# Edits to a minibinder against 16S rRNA (uracil(1498)-N(3))-methyltransferase

The target was the bacterial 16S rRNA (uracil(1498)-N(3))-methyltransferase.

Target sequence: METLEEPPPPPLPVHLVLALPRPRMLARTLEHVTALGVKEITLLHTKRVEKSYWQSPELRPDKIHQHLLLGLEQARDTQLPIVTLSKGFRPFLEQQLPGLLSQRRGLLAHPGMPNACPRNINEPTLLLVGPEGGFINWEVEQLLAAGCEGMHLGPRILRVETAVTALLSRLF

Starting binder sequence: MESTIEKRIKEIKEALEKGENVEITLPLDDDSAEFIEELHKNLDAFFVIKLTSDGEIPVSIRKHDKQ

Co-folded model of the target and the binder:
């Protein structure tokens, strides 16, 4: 193995919490966010995530690793993201979210929120993105009550893959 | 005859029914990938599975309380 002469790009200061998308979209999204510099990813079950998505071969560790490697190659990056699979929304709220928010600004991306996605922030961030059908109202209420700030990404309906990359580009 | 994976899943189900949470650590290999795939298919539970590059995969499993 040969040491690179130039340093890898710096990571984005973000932990991405993404409701588990359909398998094909998951594969592309993992590649894209890795190329953009995301180093901490949680794939989360929410009400509008199809339970069958959790049975996809795309969730095998080797398949996830493969998609992350493709993103690193594109970006000439060397630092592999950590991916956490959290199959259960309520245990996520109870056991993971408080720790994730303790040192991070929580930003909940959801349509109809009063504030637009902020620009060019430079602080540790937790970014939460729902499934194609969105978070349900109860989930939004719990995330806001936990301290997340709601935000939107304009008037257009975007595929999850597109929304995530647009959010990351605007935020950082 | 019961496969190794089926036996492990049965043991996990029994532990969950006793009110125990299950914590295991798997190596990063094909057998572990198959086991994780079968966990998702065969066990109705909350999972936290952490995929890192360091060759270990911590898995936390707990019984559904209510959704």
């Amino acid at each position: 193995m040969e040491t690179l002469e130039e340093p890898p790009p710096p990571p984005l200061p973000v932990h991405l919490v993404l409701a588990l998308p359909r398998p094909r979209m998951l594969a592309r999204t993992l590649e894209h966010v890795t190329a953009l510099g995301v180093k901490e990813i949680t794939l989360l079950h929410t009400k509008r995530v199809e339970k069958s998505y959790w049975q996809s071969p795309e969730l095998r560790p080797d398949k996830i690793h493969q998609h992350l490697l493709l993103g690193l190659e594109q970006a000439r990056d060397t630092q592999l993201p950590i991916v956490t699979l959290s199959k259960g929304f309520r245990p996520f709220l109870e056991q993971q979210l408080p720790g994730l928010l303790s040192q991070r600004r929580g930003l909940l991306a959801h349509p109809g929120m009063p504030n637009a996605c902020p620009r060019n922030i430079n602080e540790p961030t937790l970014l939460l993105v729902g499934p194609e059908g969105g978070f349900i109202n109860w989930e939004v209420e719990q995330l806001l009550a936990a301290g997340c700030e709601g935000m939107h990404l304009g008037p257009r309906i975007l595929r999850v893959e597109t929304a995530v990359t647009a959010l990351l580009s605007r935020l950082f | 005859m019961e496969s190794t994976i089926e036996k492990r899943i049965k043991e996990i189900k029994e532990a969950l029914e006793k009110g125990e949470n299950v914590e295991i650590t798997l190596p990063l290999d094909d057998d572990s990938a198959e086991f994780i795939e079968e966990l998702h298919k065969n066990l109705d539970a909350f999972f936290v599975i952490k995929l890192t590059s360091d060759g270990e995969i911590p898995v936390s499993i707990r019984k559904h309380d209510k959704q």

Every structure and every change in binding described here was computed, not measured.

## A33K and F46L

The mutant combining A33K and F46L ranked far lower than the starting sequence, which remained the parent. Binder Ala33, in helix 2, had rested against target Arg60, and binder Phe46, in strand 2, against target Gly88 and Pro91. The mutant could not be placed reliably on the target. Repulsion between the lysine and Arg60 was plausible, but either edit could have been responsible.

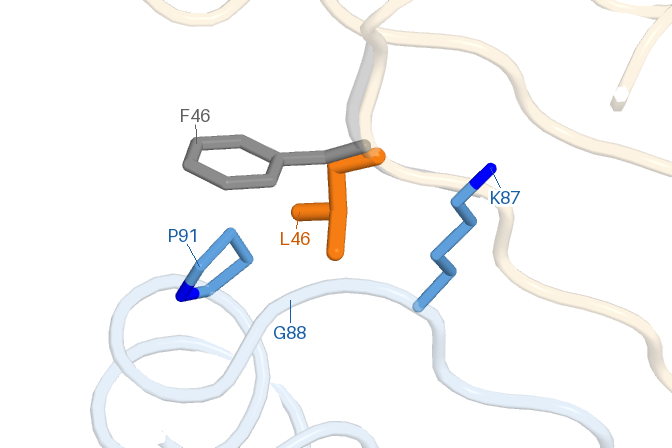
F46L, overlaid on the parent's pose, with the old side chain gray, the new one orange and target Lys87, Gly88 and Pro91 blue. Only one of the repeated predictions is pictured each time, with dashes for its possible hydrogen bonds; the text follows the consensus of the predictions, so the two can differ.

## I49V

I49V was predicted to weaken binding and was dropped. Like isoleucine, the valine in strand 2 made a backbone hydrogen bond with target Leu85 and packed against it. With one carbon fewer, it may have filled that space less well. Binder Arg62 also lost contact with target Gln95.

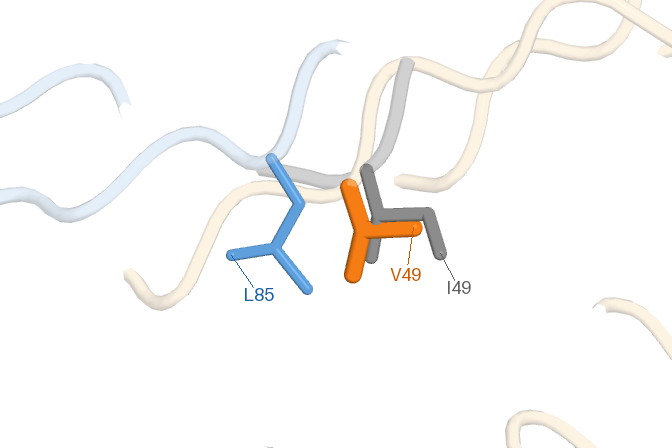
I49V beside target Leu85.

## E37D

With E37D, the design was expected to be a much weaker binder, so the parent sequence stood. Glu37 had reached from binder helix 2 to form a salt bridge with target Arg60, whereas the shorter aspartate found no lasting partner. Binder Phe47, Leu51 and Arg62 also lost their packing against target Lys87, Val83 and Gln95, respectively, suggesting a disturbance wider than one ion pair.

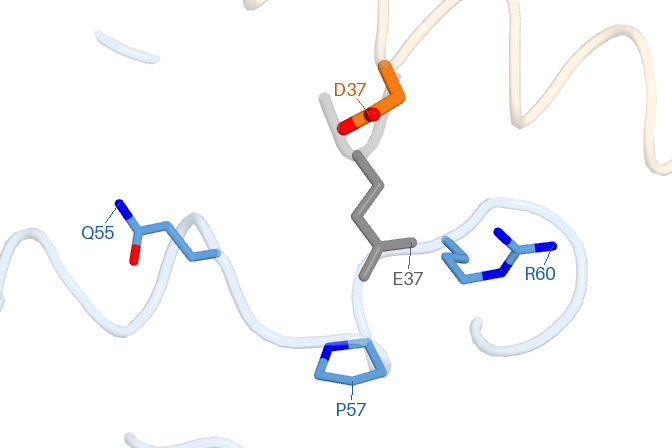
E37D with target Gln55, Pro57 and Arg60.

## A45E

The A45E mutant ranked lower and was set aside. Both side chains at this loop position only grazed target Lys87. Binder Leu43 gained a backbone hydrogen bond to Lys87, while binder Asp65 came close to target Glu94. That meeting of negative charges may have been costly, though the contacts at position 45 explained little.

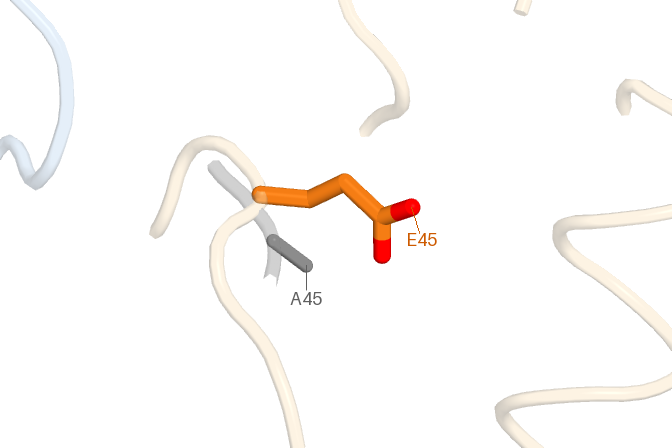
A45E, with no target residue near enough to draw.

## E34G and K50R

Together, E34G and K50R gave a mutant predicted to bind more weakly, and neither was kept. Binder Glu34 had no persistent target contact, and glycine only brushed target Arg60. Arg50 lay against target Ile82 as the lysine had, but binder Phe47, Ser53 and Arg62 lost packing contacts. Glycine may have loosened helix 2, although the two effects could not be separated.

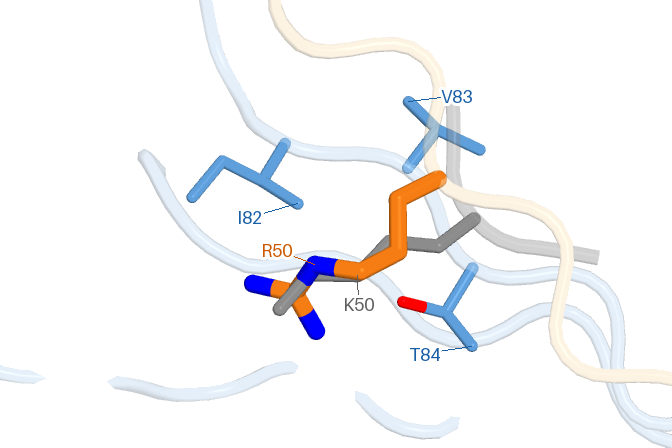
K50R alongside target Ile82, Val83 and Thr84.

## R62Y

R62Y was predicted to bind worse, leaving the parent sequence unchanged. From binder strand 3, arginine had lain against target Pro91 and Gln95 and formed a salt bridge with target Glu94. Tyrosine held none of these contacts, probably because a rigid, neutral ring could not replace a flexible, positive side chain.

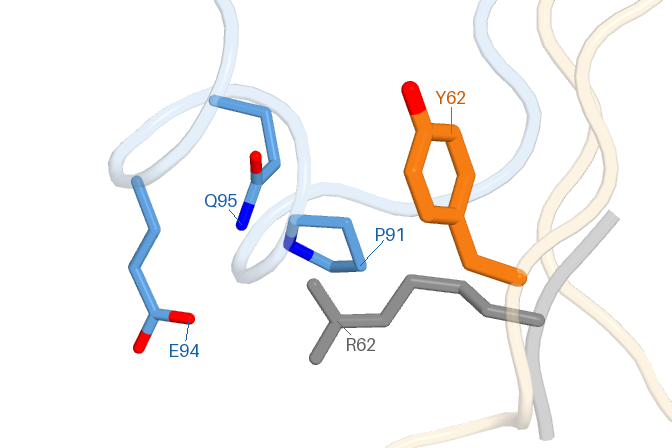
R62Y near target Pro91, Glu94 and Gln95.

## T52Y

T52Y ranked about level with the parent sequence and was not adopted. Threonine in strand 2 had touched target Ile82. Tyrosine instead hydrogen-bonded to the target backbone at Pro61 and His65 and leaned on His65 and Leu68, while binder Ser53 lost target Leu80. The gains and losses may have cancelled.

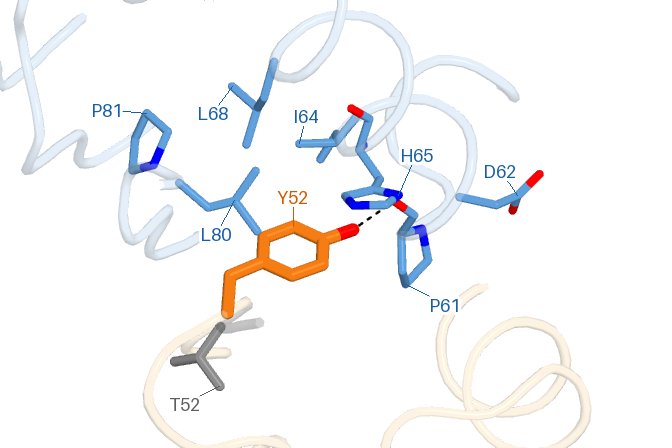
T52Y among target residues including Pro61, His65, Leu68 and Leu80.

## H40F

H40F was predicted to strengthen binding, and this mutant became the parent sequence. Histidine in helix 2 had packed against target Trp54 and made a backbone hydrogen bond to target Lys87. Phenylalanine kept both and added packing against target Leu85 and Lys87, although binder Ile36 eased away from target Pro61. A nonpolar ring probably better suited a patch formed by tryptophan, leucine and the hydrocarbon stem of lysine.

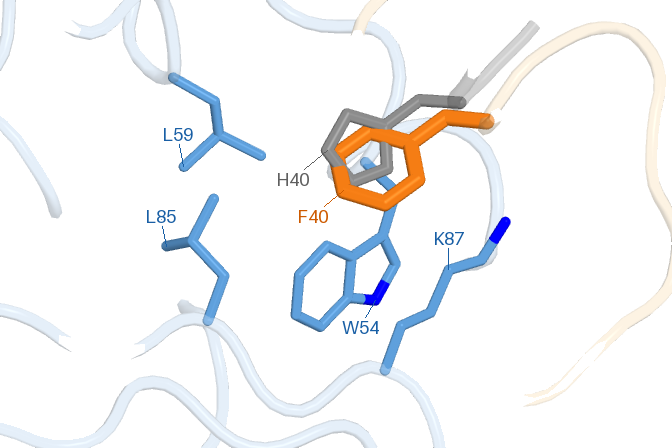
H40F with target Trp54, Leu59, Leu85 and Lys87.

## K41E and S53V

The mutant carrying K41E and S53V ranked below the new parent sequence and was discarded. Binder residue 41 only skimmed target Gln55 with either charge. Val53 sat more closely against target Leu80 than serine had, but binder Val48 lost target Gln96. These contacts did not reveal which edit was costly.

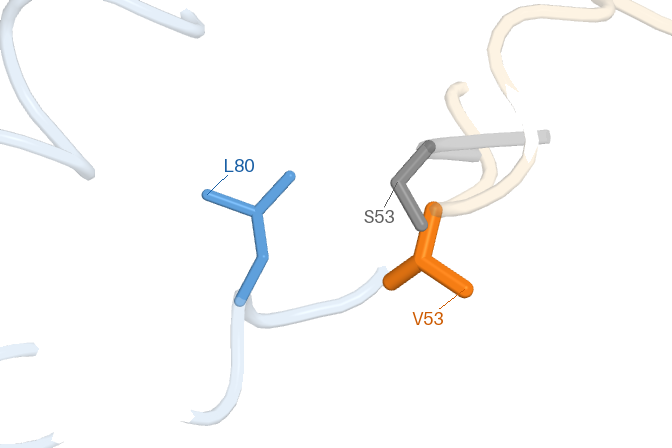
S53V next to target Leu80.

## D65E

Predicted binding was essentially unchanged by D65E, so aspartate stayed. In its binder loop, Asp65 had touched target Arg90 while lying near the negative charge of target Glu94. Glutamate engaged neither consistently, perhaps giving up an attraction and a repulsion together.

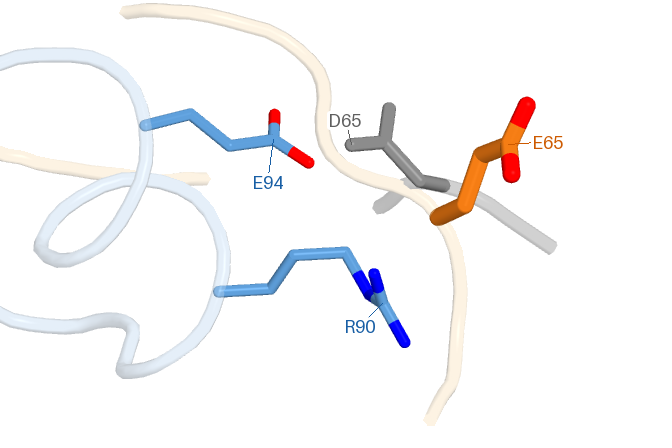
D65E with target Arg90 and Glu94.

## L51I

L51I was expected to bind about as well as the parent sequence and was not retained. Leucine in strand 2 had nestled among target Pro61, Ile64, Val83 and Leu85. Isoleucine kept the backbone hydrogen bond with Val83 but packed against only Pro61 and Leu85. Binder Phe40 lost its hydrogen bond to target Lys87. In possible compensation, binder Ile36 regained target Pro61, and binder Arg62 hydrogen-bonded to target Gln95.

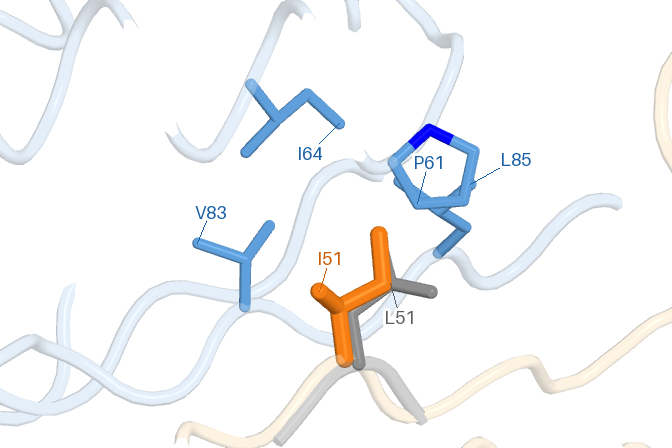
L51I among target Pro61, Ile64, Val83 and Leu85.

## E37T and L51V

Pairing E37T with L51V left the ranking about the same, and the parent sequence was kept. Thr37 gave up the salt bridge to target Arg60. Val51 preserved leucine's contacts except with target Leu85, and binder Ile36 again met target Pro61. The salt bridge thus looked dispensable here, so its loss alone probably did not explain E37D.

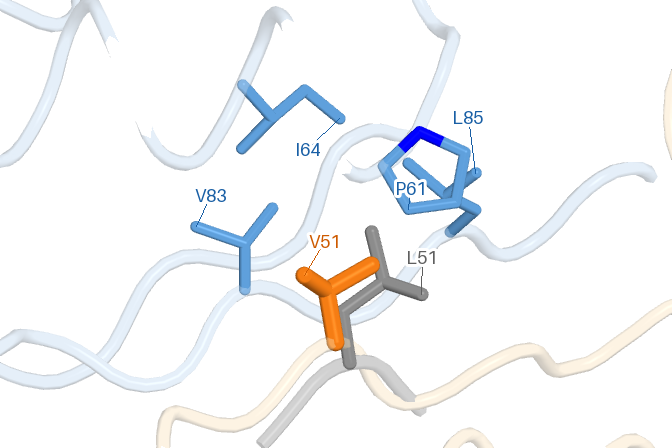
L51V with target Pro61, Ile64, Val83 and Leu85.

## A33R

The A33R mutant was predicted to bind far worse and was rejected. Arginine still touched target Arg60 and Pro61, as alanine had, but it brought a positive charge beside Arg60, which lost its salt bridge with binder Asp30. Repulsion was the likely cause, consistent with the earlier mutant containing A33K.

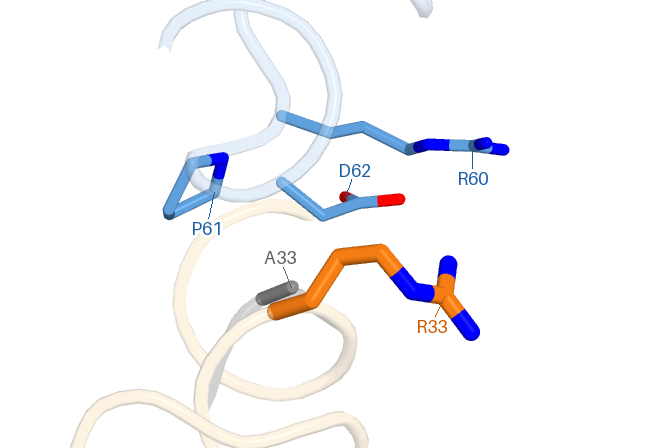
A33R beside target Arg60, Pro61 and Asp62.

## F46Y

F46Y ranked higher and joined H40F in the parent sequence. Tyrosine covered target Gly88 and Pro91 just as phenylalanine had, and binder Phe40 lost its backbone hydrogen bond to target Lys87, so the contacts did not account for the gain. Possibly the hydroxyl suited a partly exposed position while the ring preserved the packing.

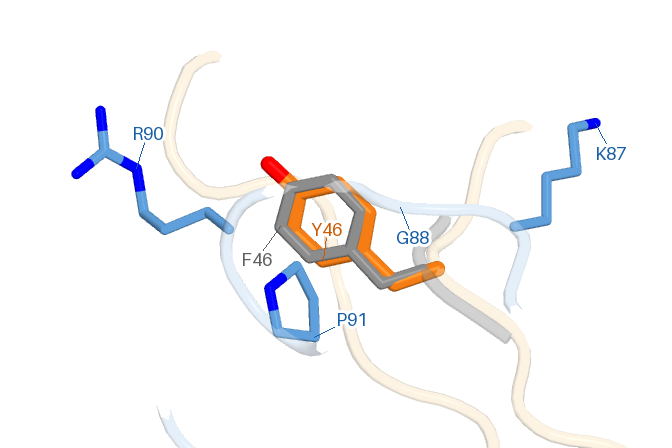
F46Y with target Lys87, Gly88, Arg90 and Pro91.

## F40N and I49F

Combining F40N and I49F was predicted to weaken binding greatly, and neither edit went forward. Binder Phe40 had contacted target Trp54, Leu85 and Lys87, with binder Ile49 also against Leu85. No dependable arrangement of the mutant complex emerged. Asparagine may have left the nonpolar patch uncovered, or Phe49 may have crowded the paired strands, but neither edit was tested alone.

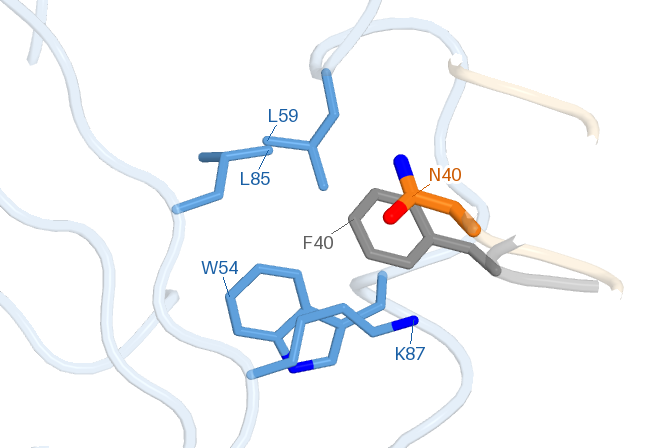
F40N with target Trp54, Leu59, Leu85 and Lys87.

## A33S and I36V

The mutant with A33S and I36V was predicted to bind more tightly, and both edits were kept. Ser33 retained alanine's contact with target Arg60, reached target Asp62 and hydrogen-bonded to its backbone. Val36 settled against target Pro61, which isoleucine had only grazed in the parent sequence, and binder Leu28 gained target His65. A small hydroxyl and a shorter neighbour may have let helix 2 sit more snugly, though the credit belonged to the pair.

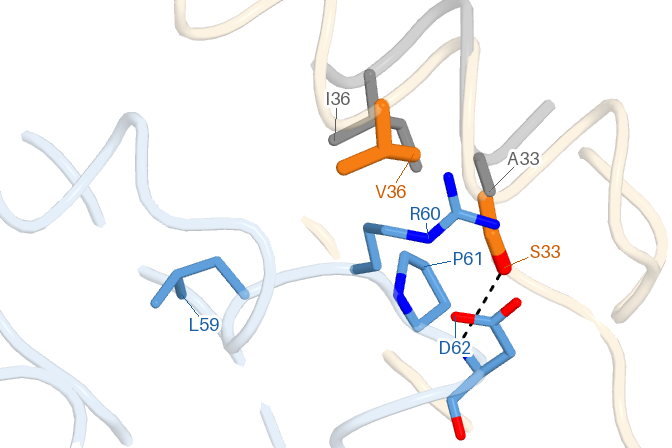
A33S and I36V beside target Leu59, Arg60, Pro61 and Asp62.

## The final design and what the predictions favored

The best design carried A33S, I36V, H40F and F46Y. It ranked far higher than the start, and its interface was predicted with confidence.

Final binder sequence: MESTIEKRIKEIKEALEKGENVEITLPLDDDSSEFVEELFKNLDAYFVIKLTSDGEIPVSIRKHDKQ

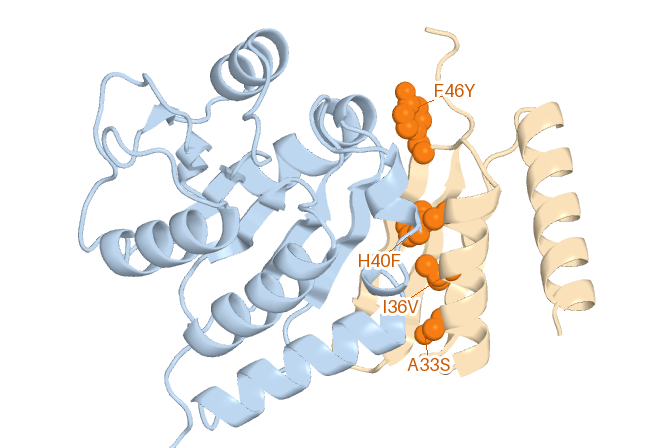
The final complex, with the target pale blue, the binder pale orange and side chains that differ from the start as orange spheres.

The predictions favored a binder whose strand 2 paired with the target, through backbone hydrogen bonds from Phe47, Ile49 and Leu51 to target Lys87, Leu85 and Val83. Along that binder strand, position 49 preferred isoleucine to valine, while position 51 tolerated isoleucine and, alongside E37T, valine. Tyrosine did best at position 46, over target Gly88 and Pro91.

On binder helix 2, they favored a nonpolar aromatic ring at position 40, against target Trp54 and Leu85. Near target Arg60, Pro61 and Asp62, the preferred combination was a small polar serine at binder position 33 with a compact valine at 36. Binder Asp30 and Glu37 complemented Arg60, although threonine at 37 was tolerated alongside L51V.

The clearest things to avoid in the binder were positive charge at 33 and aspartate at 37, followed by glutamate at 45 and tyrosine at 62. Removing the ring at 40 or 46 also looked risky, though that evidence came only from paired edits.